A tyrosine at the end of a helix is the landmark of this site on nitrogen regulatory protein P-II. Around it lie a second helix, carrying prolines, a leucine and an arginine, and strands that contribute an aspartate and a lysine. The binder is a nanobody, whose three variable loops are called CDR1, CDR2 and CDR3.

Target sequence: MTDTGYRKIEILLDAPLVPRLVDIARQAGITGYTIFPTLGGAGQGGLWSEDLVAGADTKVLFWTVVSLDKAAALQDAVEPLLTAYGMVWVATAADVLRPGRF

Starting nanobody: QVQLVESGGGLVQAGGSLRLSCAASGRLDDVYPMGWFRQAQGKEREFVATIEWSSGRTYYTNSVKGRFTISRDDATNTVYLQMNSLKPEDTAIYYCAALDLSPSSKRSGPFGFDYWGQGTQVTVSS

Modelled complex:
Amino acid sequence: MTDTGYRKIEILLDAPLVPRLVDIARQAGITGYTIFPTLGGAGQGGLWSEDLVAGADTKVLFWTVVSLDKAAALQDAVEPLLTAYGMVWVATAADVLRPGRF
Amino acid sequence: QVQLVESGGGLVQAGGSLRLSCAASGRLDDVYPMGWFRQAQGKEREFVATIEWSSGRTYYTNSVKGRFTISRDDATNTVYLQMNSLKPEDTAIYYCAALDLSPSSKRSGPFGFDYWGQGTQVTVSS
Repeated sequence: MTDTGYRKIEILLDAPLVPRLVDIARQAGITGYTIFPTLGGAGQGGLWSEDLVAGADTKVLFWTVVSLDKAAALQDAVEPLLTAYGMVWVATAADVLRPGRF
Repeated sequence: QVQLVESGGGLVQAGGSLRLSCAASGRLDDVYPMGWFRQAQGKEREFVATIEWSSGRTYYTNSVKGRFTISRDDATNTVYLQMNSLKPEDTAIYYCAALDLSPSSKRSGPFGFDYWGQGTQVTVSS
């Protein structure tokens, strides 16, 4: 039995980098995604908060659910950029009710 | 157009320190972030450190954490890399790079960074 499942991919990144991540995702065949704002948090790069004056310092969550092939393509493209862009990648298995939609 | 000029490389004994500088000029309105990469002879270019302009957030590759410090001088548009406790393994050409977020960016450079300096050699002798 071949695994034909789906992955939910969540990428935390700086808001100004979203257009670049979207270009990368599009090249991996990903056309559906959602960008979630964040209130703030802490990580290796330090603290961040939604109340930053410039707004360029806020982080957002890029969220998508995709087939295994698209997830692998996105992972290959994003992995070498993770530290340089300060991104965090999390992928989890997903059960979807409408599998042909992804 | 953005131009990046590195300086500060040289020969240093293991355990010593060097400070690299990268002066940026040109149209800097959409440049974010800036940082340092390095390439040892026979190896692929690798990420060293980046700094974000307004937040000051910094990111480092694991092998340099605690030894290298990236910083920026807003008045001169210069990014620095303070390298302490240098090891022979740090020997490489060090490149300054900048990420262009403008719509006109081709995003075709290594690691997706659009602008690169000429590089400066750092040699750490044992």

All structures and effects on binding are a prediction model's estimates, and none is measured. Numbering runs sequentially along each chain and follows no antibody scheme. Each variant makes a substitution in the best nanobody so far, called the reference, and is compared with it.

What does P33->M do in CDR1? Predicted affinity is higher, and the variant becomes the reference. The starting nanobody cannot be placed reliably on the target, whereas this one can, with M33 just grazing target A84. So faint a contact hardly explains the gain; removing proline's backbone constraint may help the loop settle.

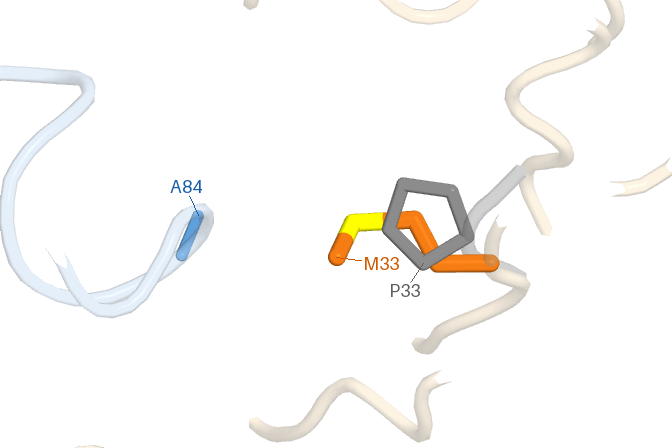
P33->M beside target A84, with the old side chain gray, the new one orange and the target blue. Each close-up shows one of several predicted models, with close polar atoms joined by dashes; some don't hold up in repeat predictions, and the text doesn't count them.

How does R57->K fare in CDR2? It is predicted to be tolerated, without gain, so arginine stays. Lysine still rests on target G45, near the like charge of target K59, but lacks arginine's salt bridge to target D14. That bridge appears dispensable in this setting.

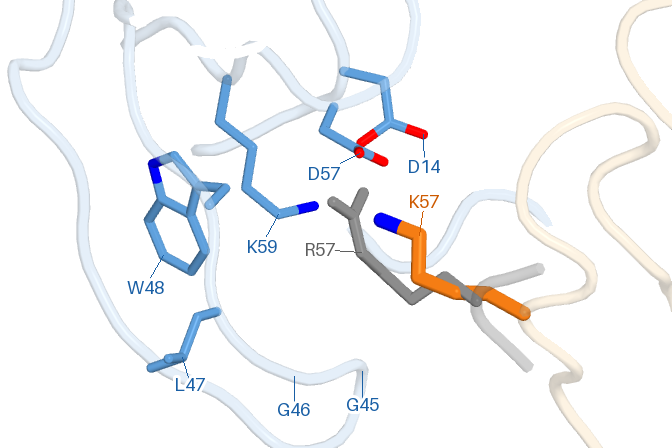
R57->K near target D14, G45 and K59.

What follows from R107->H in CDR3? Predicted affinity is about the same, and the reference stands. Arginine lies against target R20 and pairs with target D23. Histidine gives up the salt bridge but adds a hydrogen bond to R20, possibly an even trade.

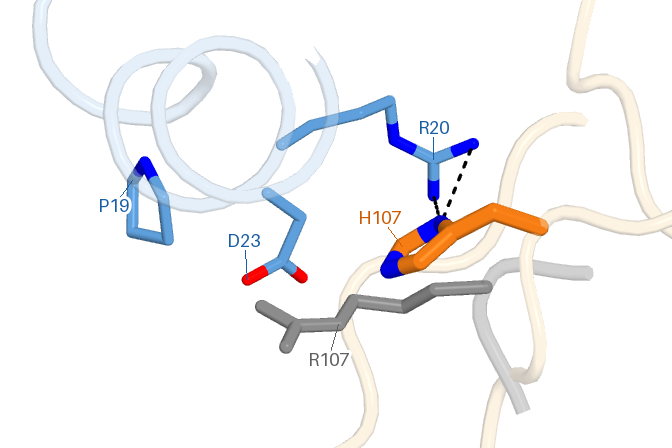
R107->H with target P19, R20 and D23.

What happens with T50->Y in CDR2? The substitution is predicted to be severely damaging and is dropped. Threonine hydrogen-bonds to the backbone of target A84, while the tyrosine variant has no dependable placement. A large ring probably cannot fit where a short side chain reaches the target's main chain.

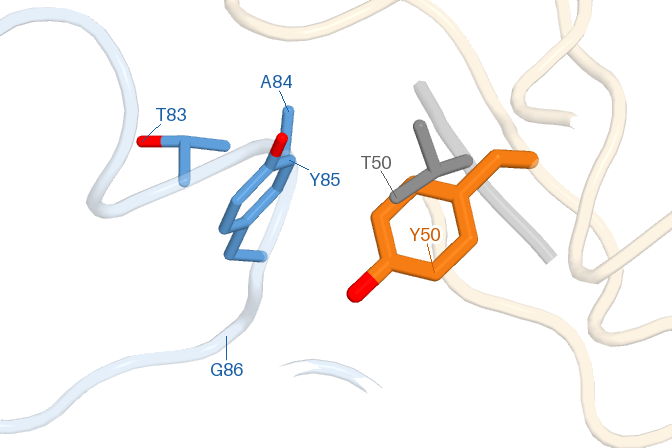
T50->Y beside target T83, A84, Y85 and G86.

How does Y32->V in CDR1 compare? It is favored by the calculation and joins M33 in the reference. Tyrosine hydrogen-bonds to target D14 and lies against D14, P16 and L17; valine keeps only the nonpolar partners, P16 and L17.

Elsewhere, binder M33 now meets target Y85, and binder E52 meets target D14 and P16. Binder L99, L101 and F111 lose their contacts with target L17, P16 and L81, respectively. The smaller side chain may help by letting the whole nanobody seat differently.

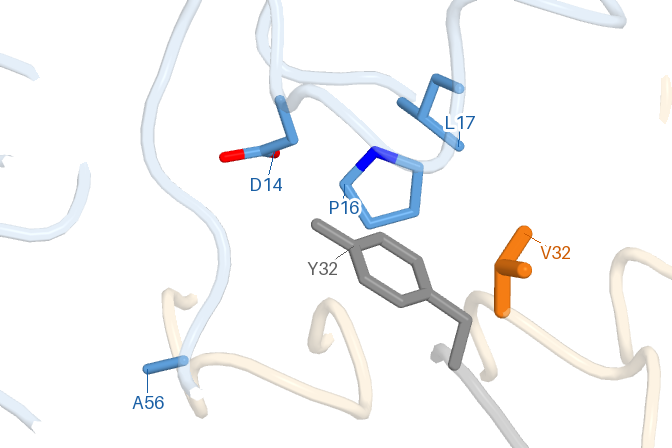
Y32->V with target D14, P16 and L17.

What is the effect of Y59->K in CDR2? Predicted affinity is far lower, so tyrosine stays. Binder Y59 hydrogen-bonds to target D14 and K59 while resting on target Y85 and G86. With lysine, no reliable complex emerges. Losing the ring and its hydroxyl is a likely cause, perhaps compounded by a positive charge near the target's own lysine.

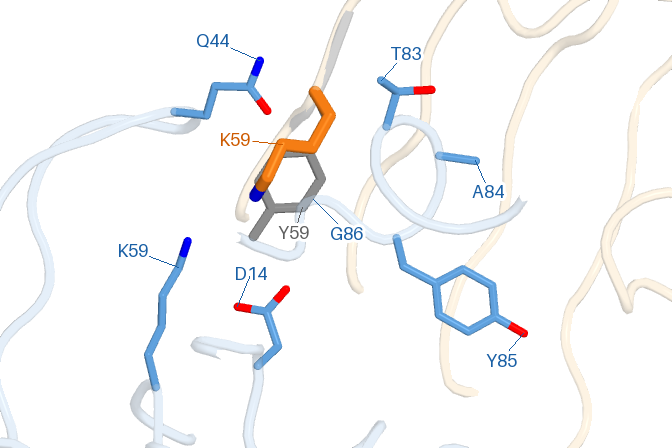
Y59->K laid onto the reference pose, near target D14, K59 and Y85.

And Y59->T, at the same position? It is strongly disfavored by the calculation and discarded. Again the nanobody finds no convincing placement. Threonine has a hydroxyl but is presumably too short to reach target D14 and K59 as tyrosine does. Since it is neutral, added charge cannot be the common explanation at this position.

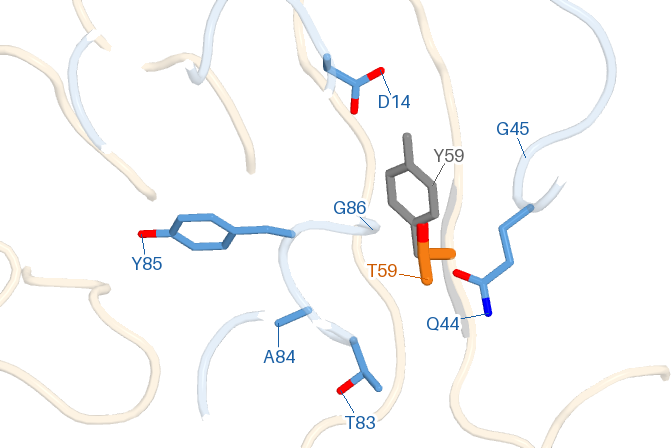
Y59->T laid onto the reference pose, near target D14, Y85 and G86.

What comes of E52->I in CDR2? It is computed to be favorable and is carried forward with V32 and M33. Glutamate touches target D14 and P16, bringing negative charges together. Isoleucine lies against target D14 and L17, plausibly relieving the repulsion while giving the leucine a nonpolar partner.

Binder S55 also gains contact with target D57, and binder Y59 now nestles against target D14. A backbone hydrogen bond to target Y85 passes from binder G112 to F111.

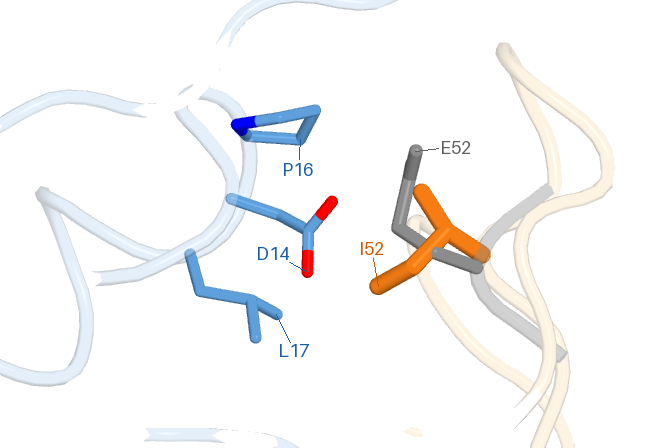
E52->I with target D14, P16 and L17.

Does L101->Y in CDR3 make a difference? The calculation has no real preference, so leucine remains. Leucine covers target P19 and R20, tyrosine only P19, and binder F113 loses its contact with target Y85. These losses do not explain the level result, though they suggest some latitude here.

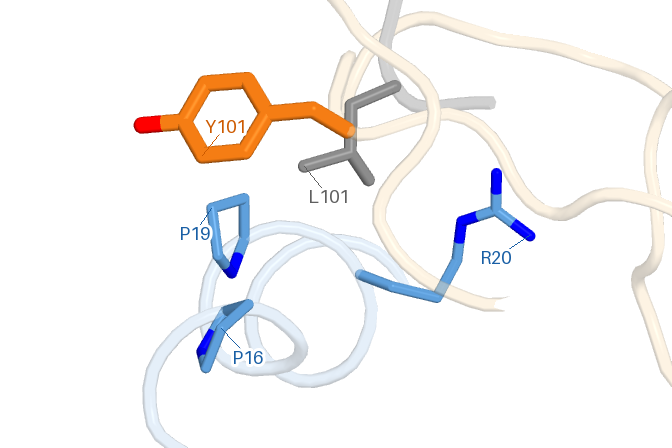
L101->Y near target P16, P19 and R20.

How does the calculation treat I52->K? The variant is computed to be highly unfavorable, and isoleucine is retained. Lysine still touches target D14 and L17 and even forms a salt bridge with D14. Binder L99 gains target L17, but binder Y59 stops packing against D14.

Both charged residues tried at position 52 do worse than isoleucine. A reasonable inference is that stripping water from a charge here costs more than a salt bridge repays.

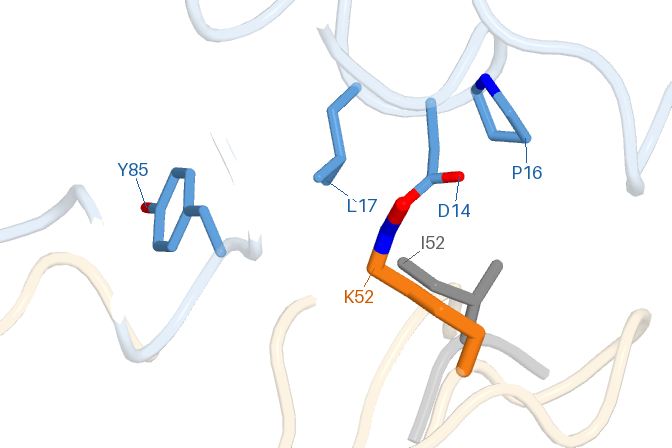
I52->K among target D14, P16, L17 and Y85.

What about S54->R in CDR2? Predicted affinity hardly moves, and serine is kept. Its hydrogen bond to the backbone of target A56 gives way to a glancing contact between arginine and target D57. The bond seems to contribute little, and the opposite charges form no steady pair.

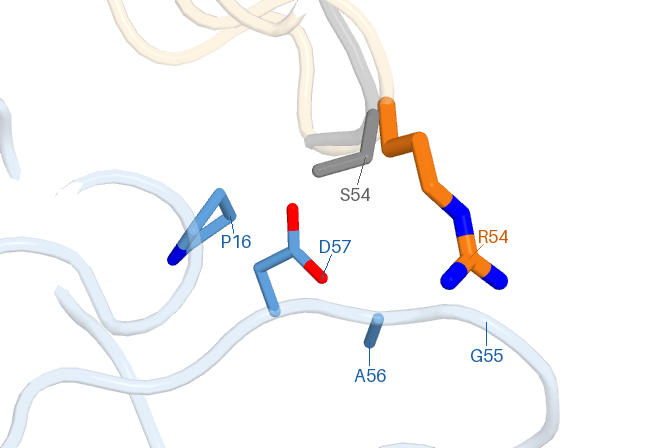
S54->R beside target A56 and D57.

Where does F111->I in CDR3 lead? It is computed to be neutral and is not adopted. F111 hydrogen-bonds through its backbone to target Y85, whereas isoleucine only brushes target L81 and Y85. The backbone of binder G112 takes over the bond, which may account for the even outcome.

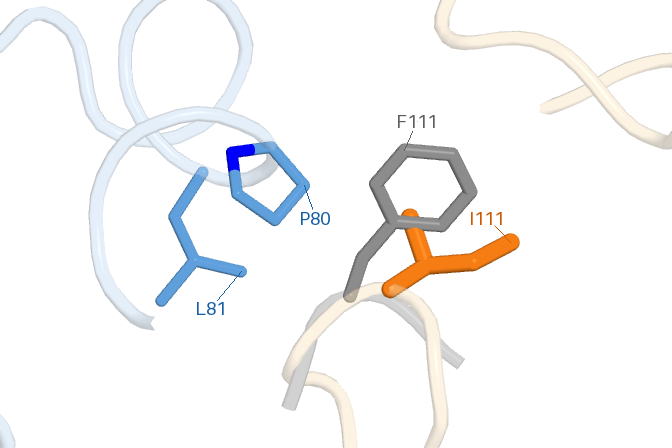
F111->I near target P80 and L81.

Does T58->H in CDR2 change the prediction? It is neither favored nor disfavored by the calculation, and the reference holds. Threonine scarcely reaches target G45, and histidine has no consistent partner, as might be expected of a peripheral position. Binder F113 again loses target Y85 without evident cost.

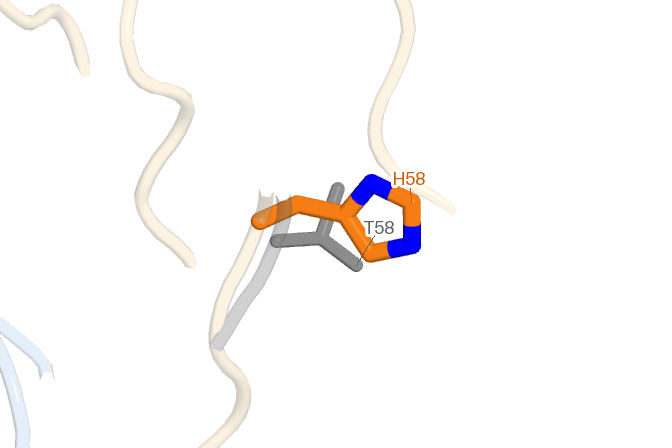
T58->H, with no target residue close enough to draw.

What results from L101->M? Methionine is predicted to be tolerated but no better, so it is left behind. Like tyrosine, it keeps leucine's contact with target P19 and lets go of target R20. Several sizeable side chains can apparently cover this proline equally well.

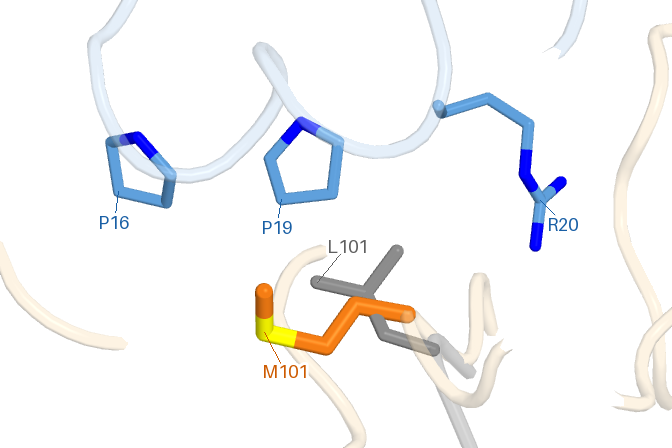
L101->M near target P16, P19 and R20.

How does R107->Y turn out? Predicted affinity stays level, and arginine remains. In the current reference, binder R107 lies against target R20 despite their like charges. Tyrosine keeps that contact without the charge and extends to target I24 and Q27, while binder G112 gains a backbone hydrogen bond to target Y85. The contacts look richer and leave the lack of gain unexplained.

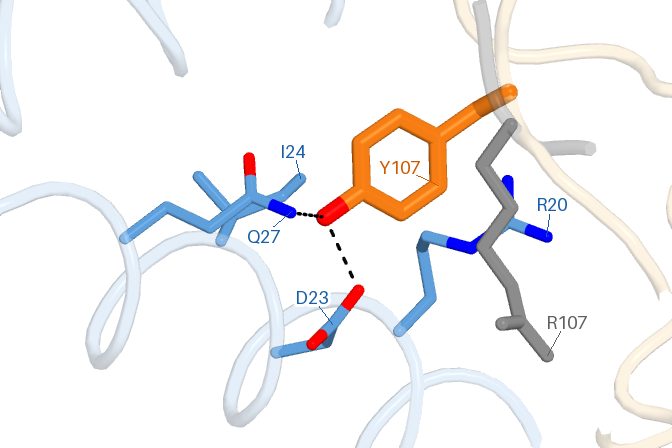
R107->Y with target R20, D23, I24 and Q27.

What does M33->Y bring to CDR1? Predicted affinity is much lower, and methionine stays. Methionine lies on target L17 and Y85; tyrosine keeps these partners and adds packing and a hydrogen bond with target D14. Binder I52 shifts from target L17 to P16, binder L101 leaves target P19, and binder R107 pairs with target D23. The rigid ring may push its neighbors out of a fit that flexible methionine allows.

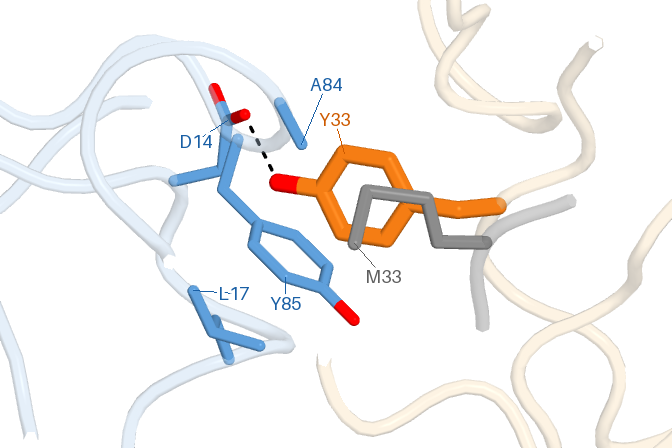
M33->Y among target D14, L17, A84 and Y85.

Does F113->L in CDR3 matter? It is computed to be roughly neutral, leaving the reference as it is. Phenylalanine rests on target Y85, which leucine only skims. Target R20 loses its salt bridge with binder D114 and its hydrogen bond with the backbone of binder D100. In possible compensation, the backbone of binder R107 bonds to R20, and binder F37 meets target A84.

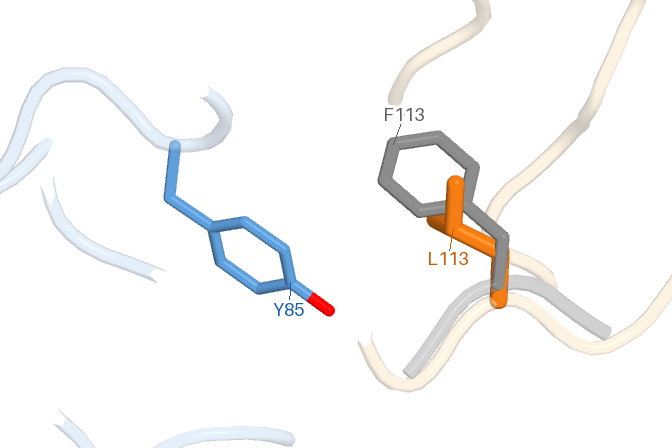
F113->L beside target Y85.

What is the outcome of Y59->I? It is disfavored by the calculation and set aside. Tyrosine's hydrogen bonds to target D14 and K59 disappear, and isoleucine makes only light contact along target T83 to G86. Among other shifts, binder V32 loses target P16, binder I52 gains it, and binder F37 reaches target A84.

The penalty is smaller than with lysine or threonine. Still, all three results suggest that this position needs tyrosine's combination of reach, flat surface and polar tip.

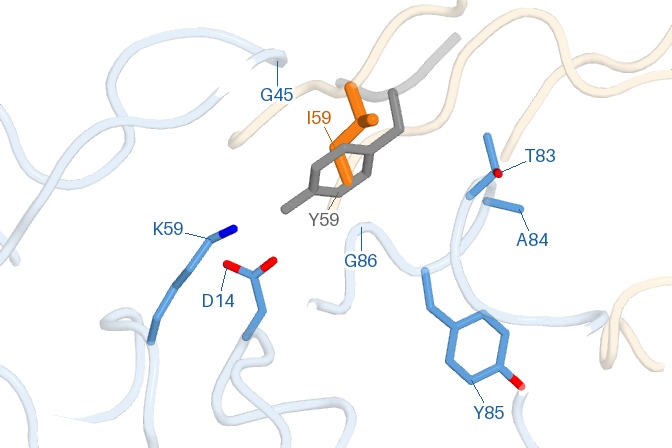
Y59->I with target D14, K59, Y85 and G86.

How does L99->S play out in CDR3? It is predicted to be very damaging, so leucine is kept. Leucine presses against target R20 and Y85, and serine hydrogen-bonds to them instead. The backbone bond to target Y85 also moves from binder F111 to G112. The new polar bonds, which must compete with water, probably cannot replace the lost nonpolar bulk.

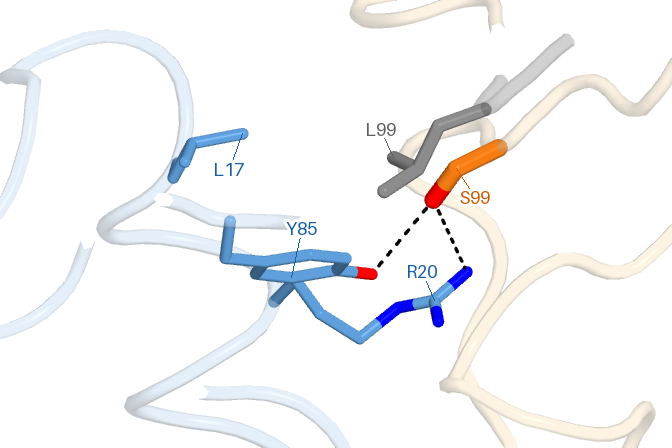
L99->S with target L17, R20 and Y85.

The best design overall is Y32->V + P33->M + E52->I. Its predicted affinity is far higher than that of the starting nanobody, and its interface is modelled with confidence.

Final nanobody: QVQLVESGGGLVQAGGSLRLSCAASGRLDDVVMMGWFRQAQGKEREFVATIIWSSGRTYYTNSVKGRFTISRDDATNTVYLQMNSLKPEDTAIYYCAALDLSPSSKRSGPFGFDYWGQGTQVTVSS

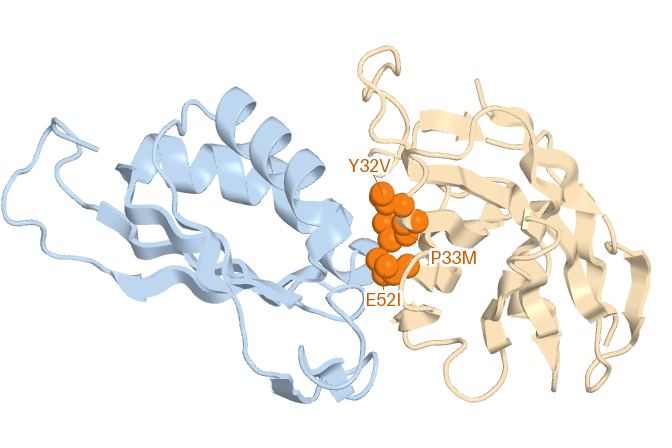
The final complex, with the target pale blue, the binder pale orange and side chains that differ from the start as orange spheres.

For this target, the predictions favor nonpolar side chains of moderate size over the patch formed by target P16, L17, R20 and Y85. On the binder, that means a compact valine at 32, a flexible methionine at 33, an uncharged isoleucine at 52 and a leucine at 99. They also favor keeping binder T50, small and bonded to the backbone of target A84, and binder Y59, which links target D14 and K59 to the surface around Y85. Binder positions 54, 57, 58, 101, 107, 111 and 113 accept the substitutions tried, with no predicted gain.

The calculations argue against tyrosine at binder positions 32, 33 or 50, proline at 33, a charge of either sign at 52, replacing the tyrosine at 59, and a small polar residue at 99. Above all, they disfavor disturbing the fit of this core for an extra hydrogen bond or salt bridge, even when target D14 offers one.